The nanobody covered a patch of a Chromatiaceae beta-hydroxyacyl-ACP dehydratase where an exposed strand ran beside a helix, presenting backbone groups, hydrophobic side chains and a few charges. Every structure and outcome here was computed, and none was tested at the bench.

Target: MTQQASIKIPADHPAFTGHFPGRPILPGVVLLDEAARCIAGALSLGPEPLWEISRLKFLRPALPGDQLDLRWSTTAAGDIRFRIERAGEALAEGVLRDATP

Starting nanobody, numbered sequentially along its chain: QVQLVESGGGLVQPGRSLRLSCAASGYTFRNSVMAWYRQAPGKQRELVASIFSPDDTEYADSVKGRFTISRDNGKNTVYLQMNSLKPEDTAVYYCNVVIRWYWGQGTQVTVSS

Predicted structure:
Amino acid sequence: MTQQASIKIPADHPAFTGHFPGRPILPGVVLLDEAARCIAGALSLGPEPLWEISRLKFLRPALPGDQLDLRWSTTAAGDIRFRIERAGEALAEGVLRDATP
Amino acid sequence: QVQLVESGGGLVQPGRSLRLSCAASGYTFRNSVMAWYRQAPGKQRELVASIFSPDDTEYADSVKGRFTISRDNGKNTVYLQMNSLKPEDTAVYYCNVVIRWYWGQGTQVTVSS
Repeated sequence: MTQQASIKIPADHPAFTGHFPGRPILPGVVLLDEAARCIAGALSLGPEPLWEISRLKFLRPALPGDQLDLRWSTTAAGDIRFRIERAGEALAEGVLRDATP
Repeated sequence: QVQLVESGGGLVQPGRSLRLSCAASGYTFRNSVMAWYRQAPGKQRELVASIFSPDDTEYADSVKGRFTISRDNGKNTVYLQMNSLKPEDTAVYYCNVVIRWYWGQGTQVTVSS
């Protein structure tokens, strides 16, 4: 069963502070953290899951003001496959697992 | 328990190179995104580079073309090769496990004439 959530990238996100003129982009590691927090909340995991990452691709950067769609599904083995899209176009995808005992 | 130990910092002249290392233990290193951050005095900690695999790396604009992040999963170690160093690169450099947010103690890099 595929689950989904929305992620809004505010234009004033703290990750955009620090640099001047140009096209600010959200670092991929920040996008990953946003997705992991969202999934943890939806699955009612504890406050600090022991995340393991078995697959990860950053395809396109997120930008200020983006409205993103996060989709994920949990396999029978407990792996969480996720994909983040902007208007149908993939920004990131990967596989997480909560290795918390 | 997760431990991250940075090494390789020091004082160098502009234009020179340094290689930082971060030895990791206490978790499954290959299943992590590793990052280098830096913090100059009076400034916020900023992302320098991150790596999951050789094909999945990210760099701050200020270091692209000069710095290279790499990892050796057999040695549980992540590296930052820093070429063409500038005074603006002066900072404490920290190793980090992304989304689990464990940090090392930091290693000082000073670039000055």

The binder's CDR1 and CDR2 loops lay along the strand, from target Glu52 to Lys57, while CDR3 reached the helix around target Leu32 and Asp33. This was the first working design.

## Candidate 1: Two aromatics

Phe52Tyr/Tyr102Phe changed a ring lying along target Ile53 to Leu56 and another that grazed target Leu50. It ranked far lower, with no reliable binding pose. Since position 102 was peripheral, the added hydroxyl at 52 seemed the likelier problem.

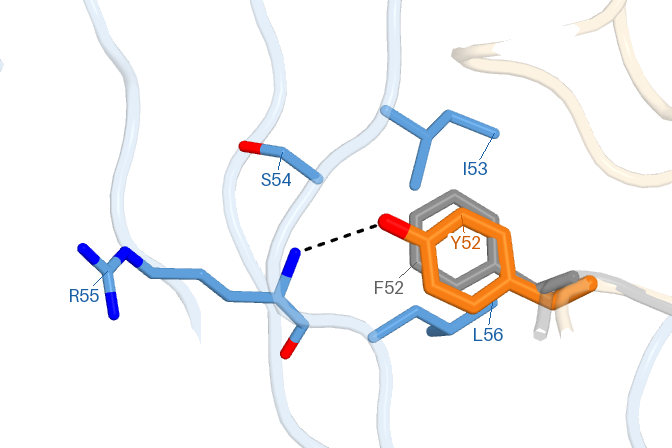
Phe52Tyr beside target Ile53 to Leu56, with the old side chain gray, the new one orange and the target blue. The close-ups each come from a single predicted structure, whose polar contacts are dashed; the discussion ignores those that don't recur across predictions.

## Candidate 2: CDR2 and CDR3

In Glu58Met/Ile99Leu/Arg100Ser, the glutamate had hydrogen-bonded to the backbone of target Gly28 and Val29. The isoleucine had touched target Leu32, Asp33, Trp51 and Ile53, and the arginine target Leu50 and Trp51. The predicted loss was large, and the pose uncertain. Methionine could not replace the glutamate's hydrogen bonds, one possible cause.

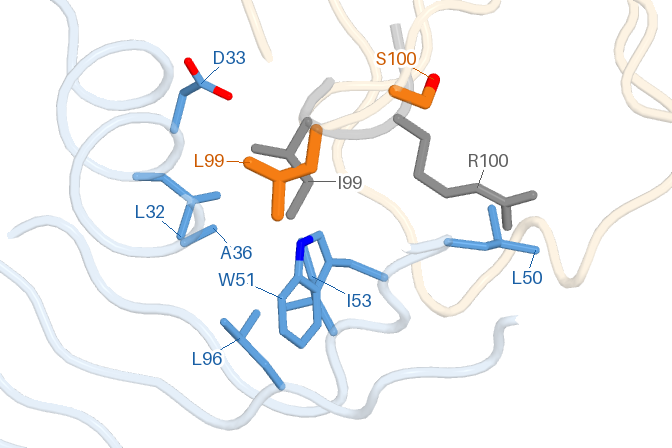
Ile99Leu/Arg100Ser near target Leu32, Leu50, Trp51 and Ile53.

## Candidate 3: Introducing rings

Val33Tyr/Glu58His replaced a small contact with target Ile53 and the same backbone-binding glutamate. It ranked much lower and had no dependable pose. Tyrosine may have been too bulky, or histidine a poor substitute for the carboxylate.

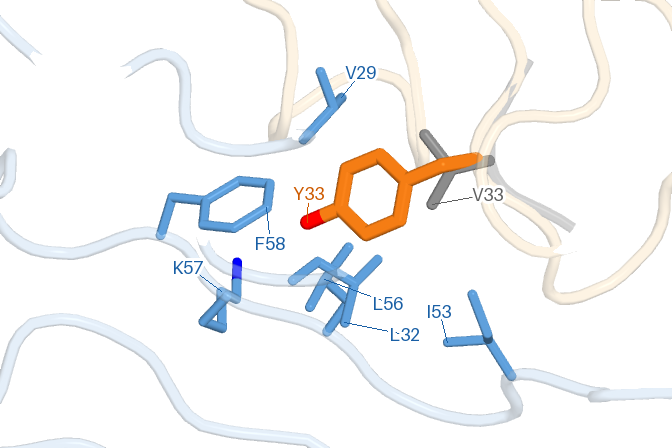
Val33Tyr, overlaid on the earlier pose, near target Val29, Ile53 and Leu56.

## Candidate 4: Changing charges

Asn31Arg/Asp55Trp altered an asparagine hydrogen-bonded to target Glu52 and an aspartate that brushed target Lys57. The pair ranked higher and became the working design. Arg31 formed a salt bridge with target Glu52 and kept the backbone hydrogen bond to target Ile53. Trp55 made no lasting contact, so the charge pairing was a plausible explanation, though not an isolated one.

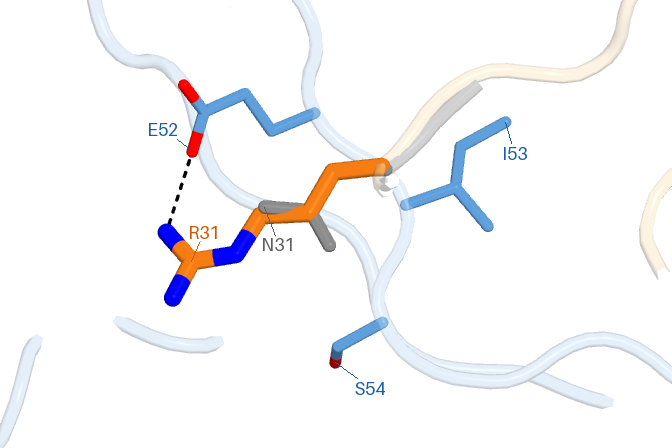
Asn31Arg beside target Glu52, Ile53 and Ser54.

## Candidate 5: Along the strand

Phe52Leu/Asp56Tyr exchanged the ring on the target strand and an aspartate salt-bridged to target Lys57. This was predicted to destabilize the complex severely. No clear pose emerged, perhaps because a broad packing surface and a charge pair disappeared together.

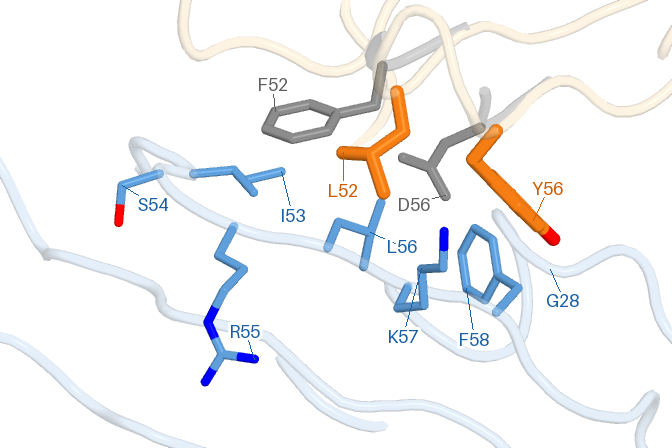
Phe52Leu/Asp56Tyr, overlaid on the earlier pose, along target Ile53 to Phe58.

## Candidate 6: All three loops

Thr28His/Phe52Thr/Ile99Tyr changed a hydrogen-bond partner of target Glu52, the strand-covering ring, and the isoleucine nestled among target Leu32, Ala36, Trp51 and Ile53. A large predicted loss followed, without a trustworthy pose. Shrinking one hydrophobic contact while enlarging another may have spoiled the fit.

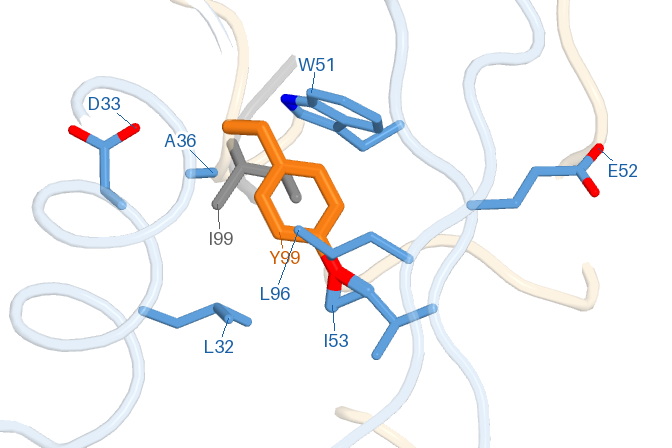
Ile99Tyr among target Leu32, Ala36, Trp51 and Ile53.

## Candidate 7: Both arginines

Arg31Val/Ser50Thr/Arg100Phe replaced the salt-bridge partner of target Glu52, a serine skimming target Val29, and the arginine against target Leu50 and Trp51. It ranked far lower and could not be placed with confidence. Valine's inability to pair with a charge may have contributed.

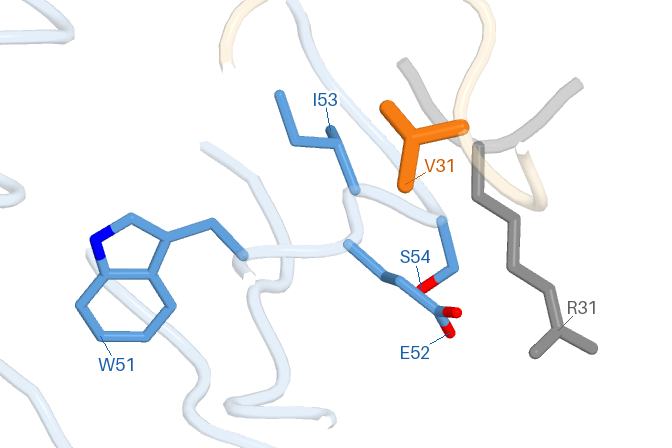
Arg31Val, overlaid on the earlier pose, beside target Trp51 to Ser54.

## Candidate 8: Amides and an isomer

Before Asp56Asn/Ile99Leu/Trp101Asn, the aspartate paired with target Lys57, the isoleucine sat between helix and strand, and the tryptophan hydrogen-bonded to target Asp33. The result was a predicted gain, and all three swaps joined the working design.

Asn56 hydrogen-bonded to the backbone of target Leu56, and Leu99 kept the isoleucine's neighbors. Asn101 had no persistent contact, and binder Asp61 left target Phe20. The new backbone bond may have helped, but the contacts did not fully explain the gain. Leucine's acceptance here pointed to the other swaps in candidate 2.

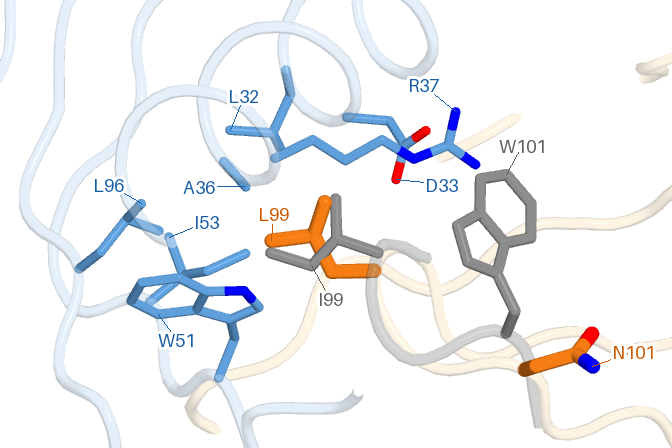
Ile99Leu/Trp101Asn near target Leu32, Asp33, Trp51 and Ile53.

## Candidate 9: Two asparagines

Ser50Asn/Leu99Asn changed the serine near target Val29 and the leucine between helix and strand. The ranking fell sharply. Asn50 touched target Val29, while Asn99 hydrogen-bonded to the backbone of target Trp51 and still met Ile53, but lost the helix. One polar bond probably could not replace that hydrophobic packing.

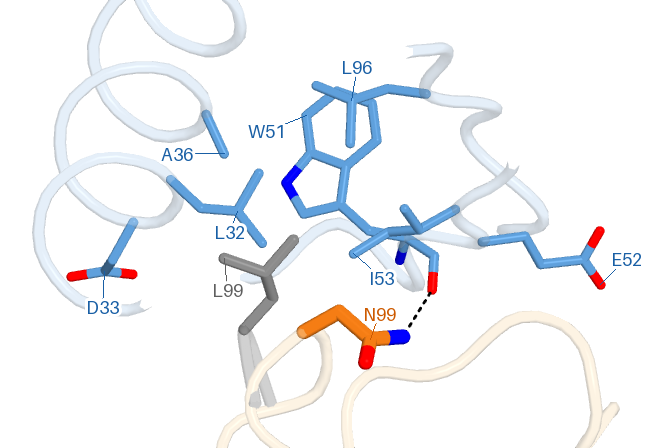
Leu99Asn among target Leu32, Ala36, Trp51 and Ile53.

## Candidate 10: Redistributing bulk

Val33Ile/Phe52Leu/Trp55Glu altered the valine on target Ile53, the ring on the strand, and a tryptophan with no regular partner. It ranked much lower. Ile33 added target Val29 and Leu56, but Leu52 reached only Leu56, Glu55 stayed unengaged, and binder Thr28 lost its hydrogen bond. Reduced strand coverage was a likely cost.

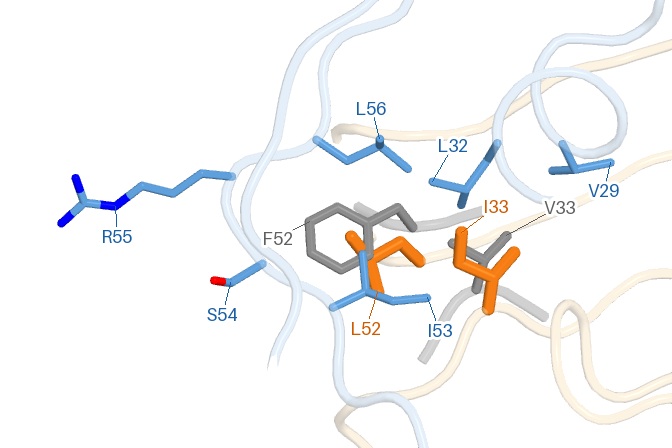
Val33Ile/Phe52Leu near target Val29 and Ile53 to Leu56.

## Candidate 11: Two valines

Phe52Val/Glu58Val replaced the ring on the strand and the glutamate bonded to the backbone of target Gly28. The predicted loss was heavy, leaving no credible pose. Valine presumably lacked both the ring's reach and the glutamate's polarity.

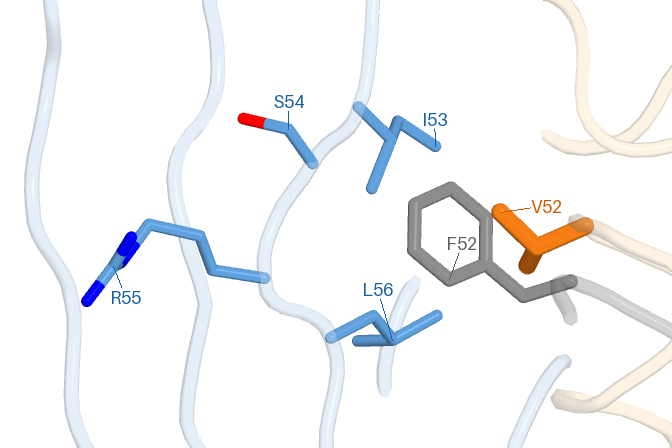
Phe52Val beside target Ile53 to Leu56.

## Candidate 12: CDR1 and CDR2

Arg31Ser/Ser50Met/Phe52Pro changed the residues facing target Glu52, Val29 and the Ile53 to Leu56 stretch, respectively. It ranked far below the working design, with its pose unresolved. Besides the loss of the salt bridge and ring, proline may have distorted CDR2.

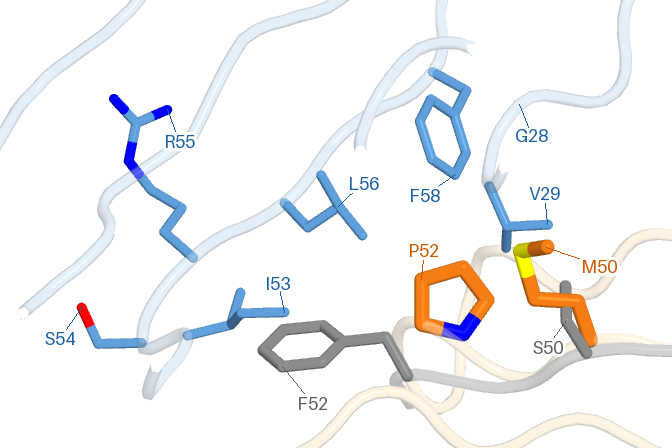
Phe52Pro/Ser50Met, overlaid on the earlier pose, near target Val29 and Ile53 to Leu56.

## Candidate 13: Long side chains

Arg31Lys/Phe52Trp/Leu99Arg swapped the partner of target Glu52 and the hydrophobic residues on the strand and against the helix. These swaps were predicted to destabilize the complex greatly, and the binder shifted. Lys31 kept the salt bridge, while Trp52 missed target Arg55. Arg99 paired with target Asp33 but lost Leu32, Ala36 and Ile53 and approached the target's positive Arg37. Lost packing and repulsion may have outweighed the new pairing.

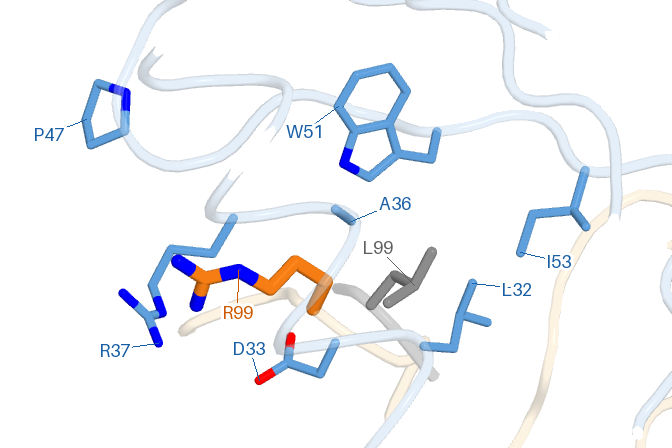
Leu99Arg near target Asp33, Arg37 and Trp51.

## Candidate 14: Branched side chains

Ser50Val/Glu58Val/Arg100Ile put hydrophobic residues where polar ones had met target Val29, Gly28 and Leu50. A steep predicted loss resulted, with no convincing pose. As in every swap of binder Glu58, its backbone-binding carboxylate was gone, a recurring suspect.

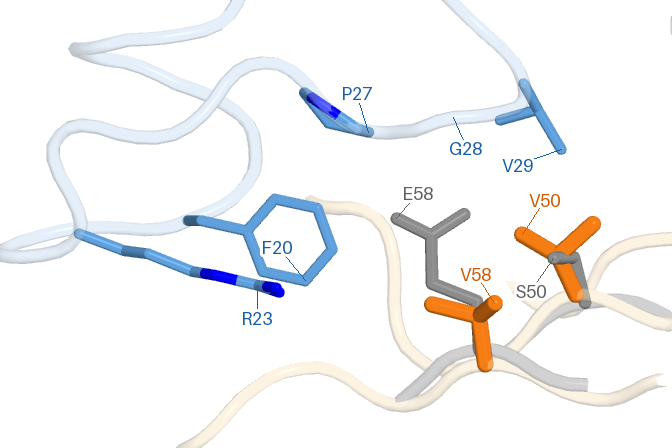
Glu58Val/Ser50Val, overlaid on the earlier pose, near target Pro27, Gly28 and Val29.

## Candidate 15: Positions 56 and 99

Asn56Met/Leu99Tyr replaced the amide bonded to target Leu56 and the leucine reaching target Leu32. It ranked far lower. Met56 rested on target Leu56 and Phe58, and Tyr99 gained a backbone hydrogen bond with target Asp33 but lost Leu32. The pose moved, breaking the hydrogen bond and salt bridge to target Glu52. The larger ring may have pushed the binder aside.

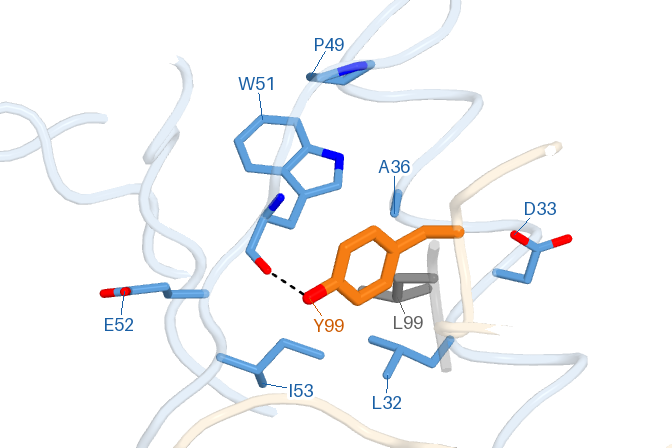
Leu99Tyr near target Asp33, Ala36, Trp51 and Ile53.

## Candidate 16: Around target Glu52

Thr28Asp/Arg31Asn/Phe52Leu changed both binder partners of target Glu52, plus the ring on the strand. The ranking dropped a long way. Asp28 put a negative charge near that glutamate, Asn31 lacked the salt bridge, and Leu52 again touched only target Leu56. Repulsion and thinner packing probably combined.

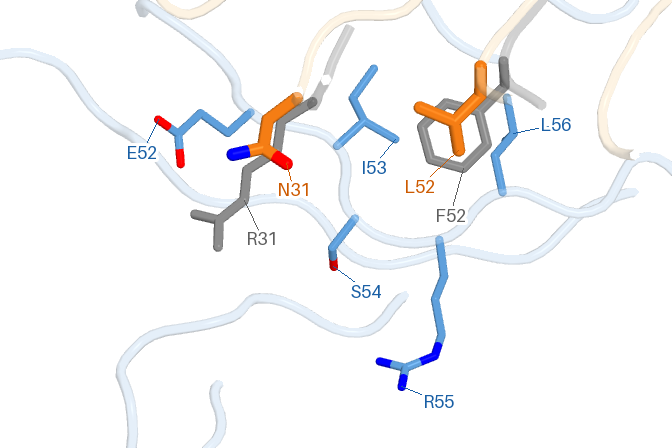
Arg31Asn/Phe52Leu along target Glu52 to Leu56.

## Candidate 17: Two lysines and a methionine

Arg31Lys/Leu99Lys/Arg100Met altered the partner of target Glu52, the leucine between helix and strand, and the arginine on target Leu50. The predicted loss was large. Lys31 and Met100 preserved their predecessors' contacts, but Lys99 lost target Leu32 and Ile53 and sat near target Arg37. As in candidate 13, positive charge at 99 looked the likely cause.

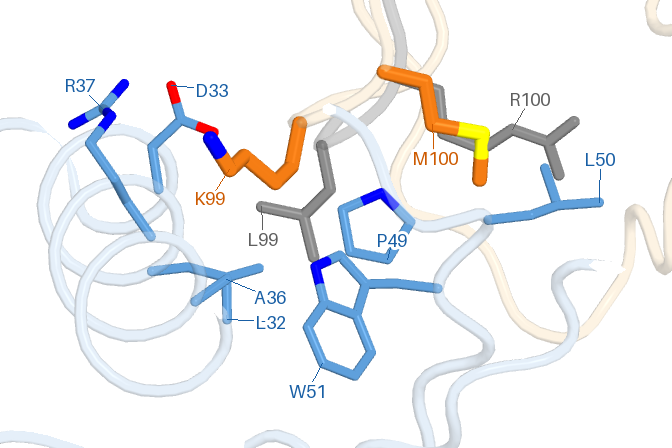
Leu99Lys/Arg100Met near target Asp33, Arg37, Leu50 and Trp51.

## Candidate 18: Neighbors in CDR1

Ser32Phe/Val33Ile enlarged a serine that just reached target Ile53 and the valine resting on it. The pair ranked much lower. Phe32 met target Leu50, Trp51 and Glu52, and Ile33 added target Val29 and Leu56. However, binder Thr28 lost its hydrogen bond, binder Phe52 left target Ser54, and binder Leu99 left target Ile53. The added bulk seemed to displace existing contacts.

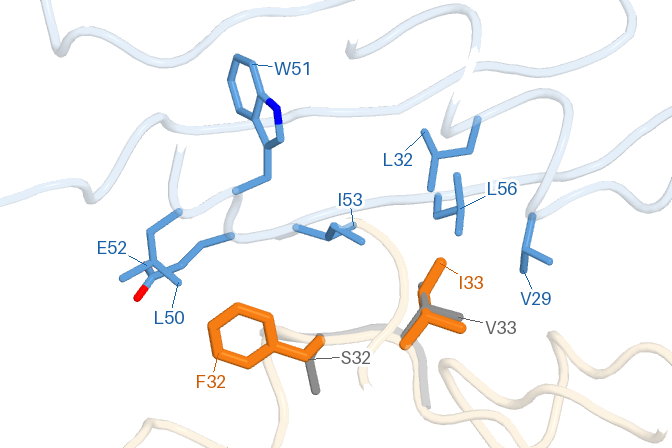
Val33Ile/Ser32Phe near target Val29, Leu50 to Ile53, and Leu56.

## What this target wants

Candidate 8 was the best design overall, carrying Asn31Arg/Asp55Trp/Asp56Asn/Ile99Leu/Trp101Asn. It ranked higher than the start and had a confidently predicted interface.

Final sequence: QVQLVESGGGLVQPGRSLRLSCAASGYTFRRSVMAWYRQAPGKQRELVASIFSPWNTEYADSVKGRFTISRDNGKNTVYLQMNSLKPEDTAVYYCNVVLRNYWGQGTQVTVSS

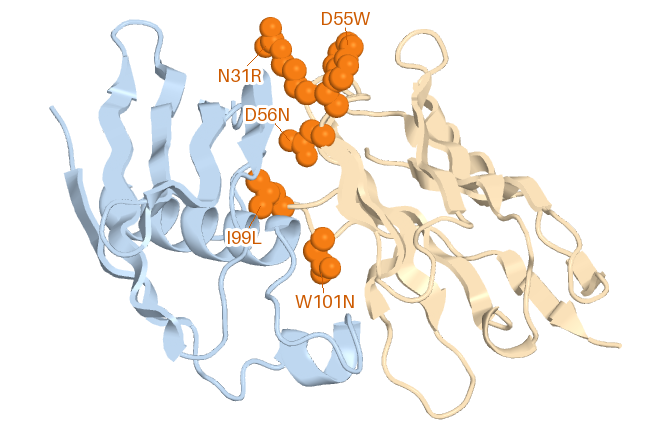
The final complex, with the target pale blue, the binder pale orange and the changed side chains as orange spheres.

Because swaps always came in groups, preferences at single positions remained inferences. The predictions favored two hydrophobic anchors on the binder: phenylalanine at 52, spanning target Ile53 to Leu56, and leucine or isoleucine at 99, between the helix and target Trp51 and Ile53.

Around them, the favored binder met target Glu52 with Thr28 and a positive Arg31, and bound exposed target backbone through Arg31's main chain and through Asn56 and Glu58. A compact Val33 rested on target Ile53, and Arg100 on target Leu50. The starting contacts with target Lys57 and, through binder Trp101, target Asp33 proved dispensable in the models.

The predictions argued against replacing binder Phe52 or Glu58, enlarging positions 32 and 33, placing an acid near target Glu52, or making position 99 polar, aromatic or positively charged.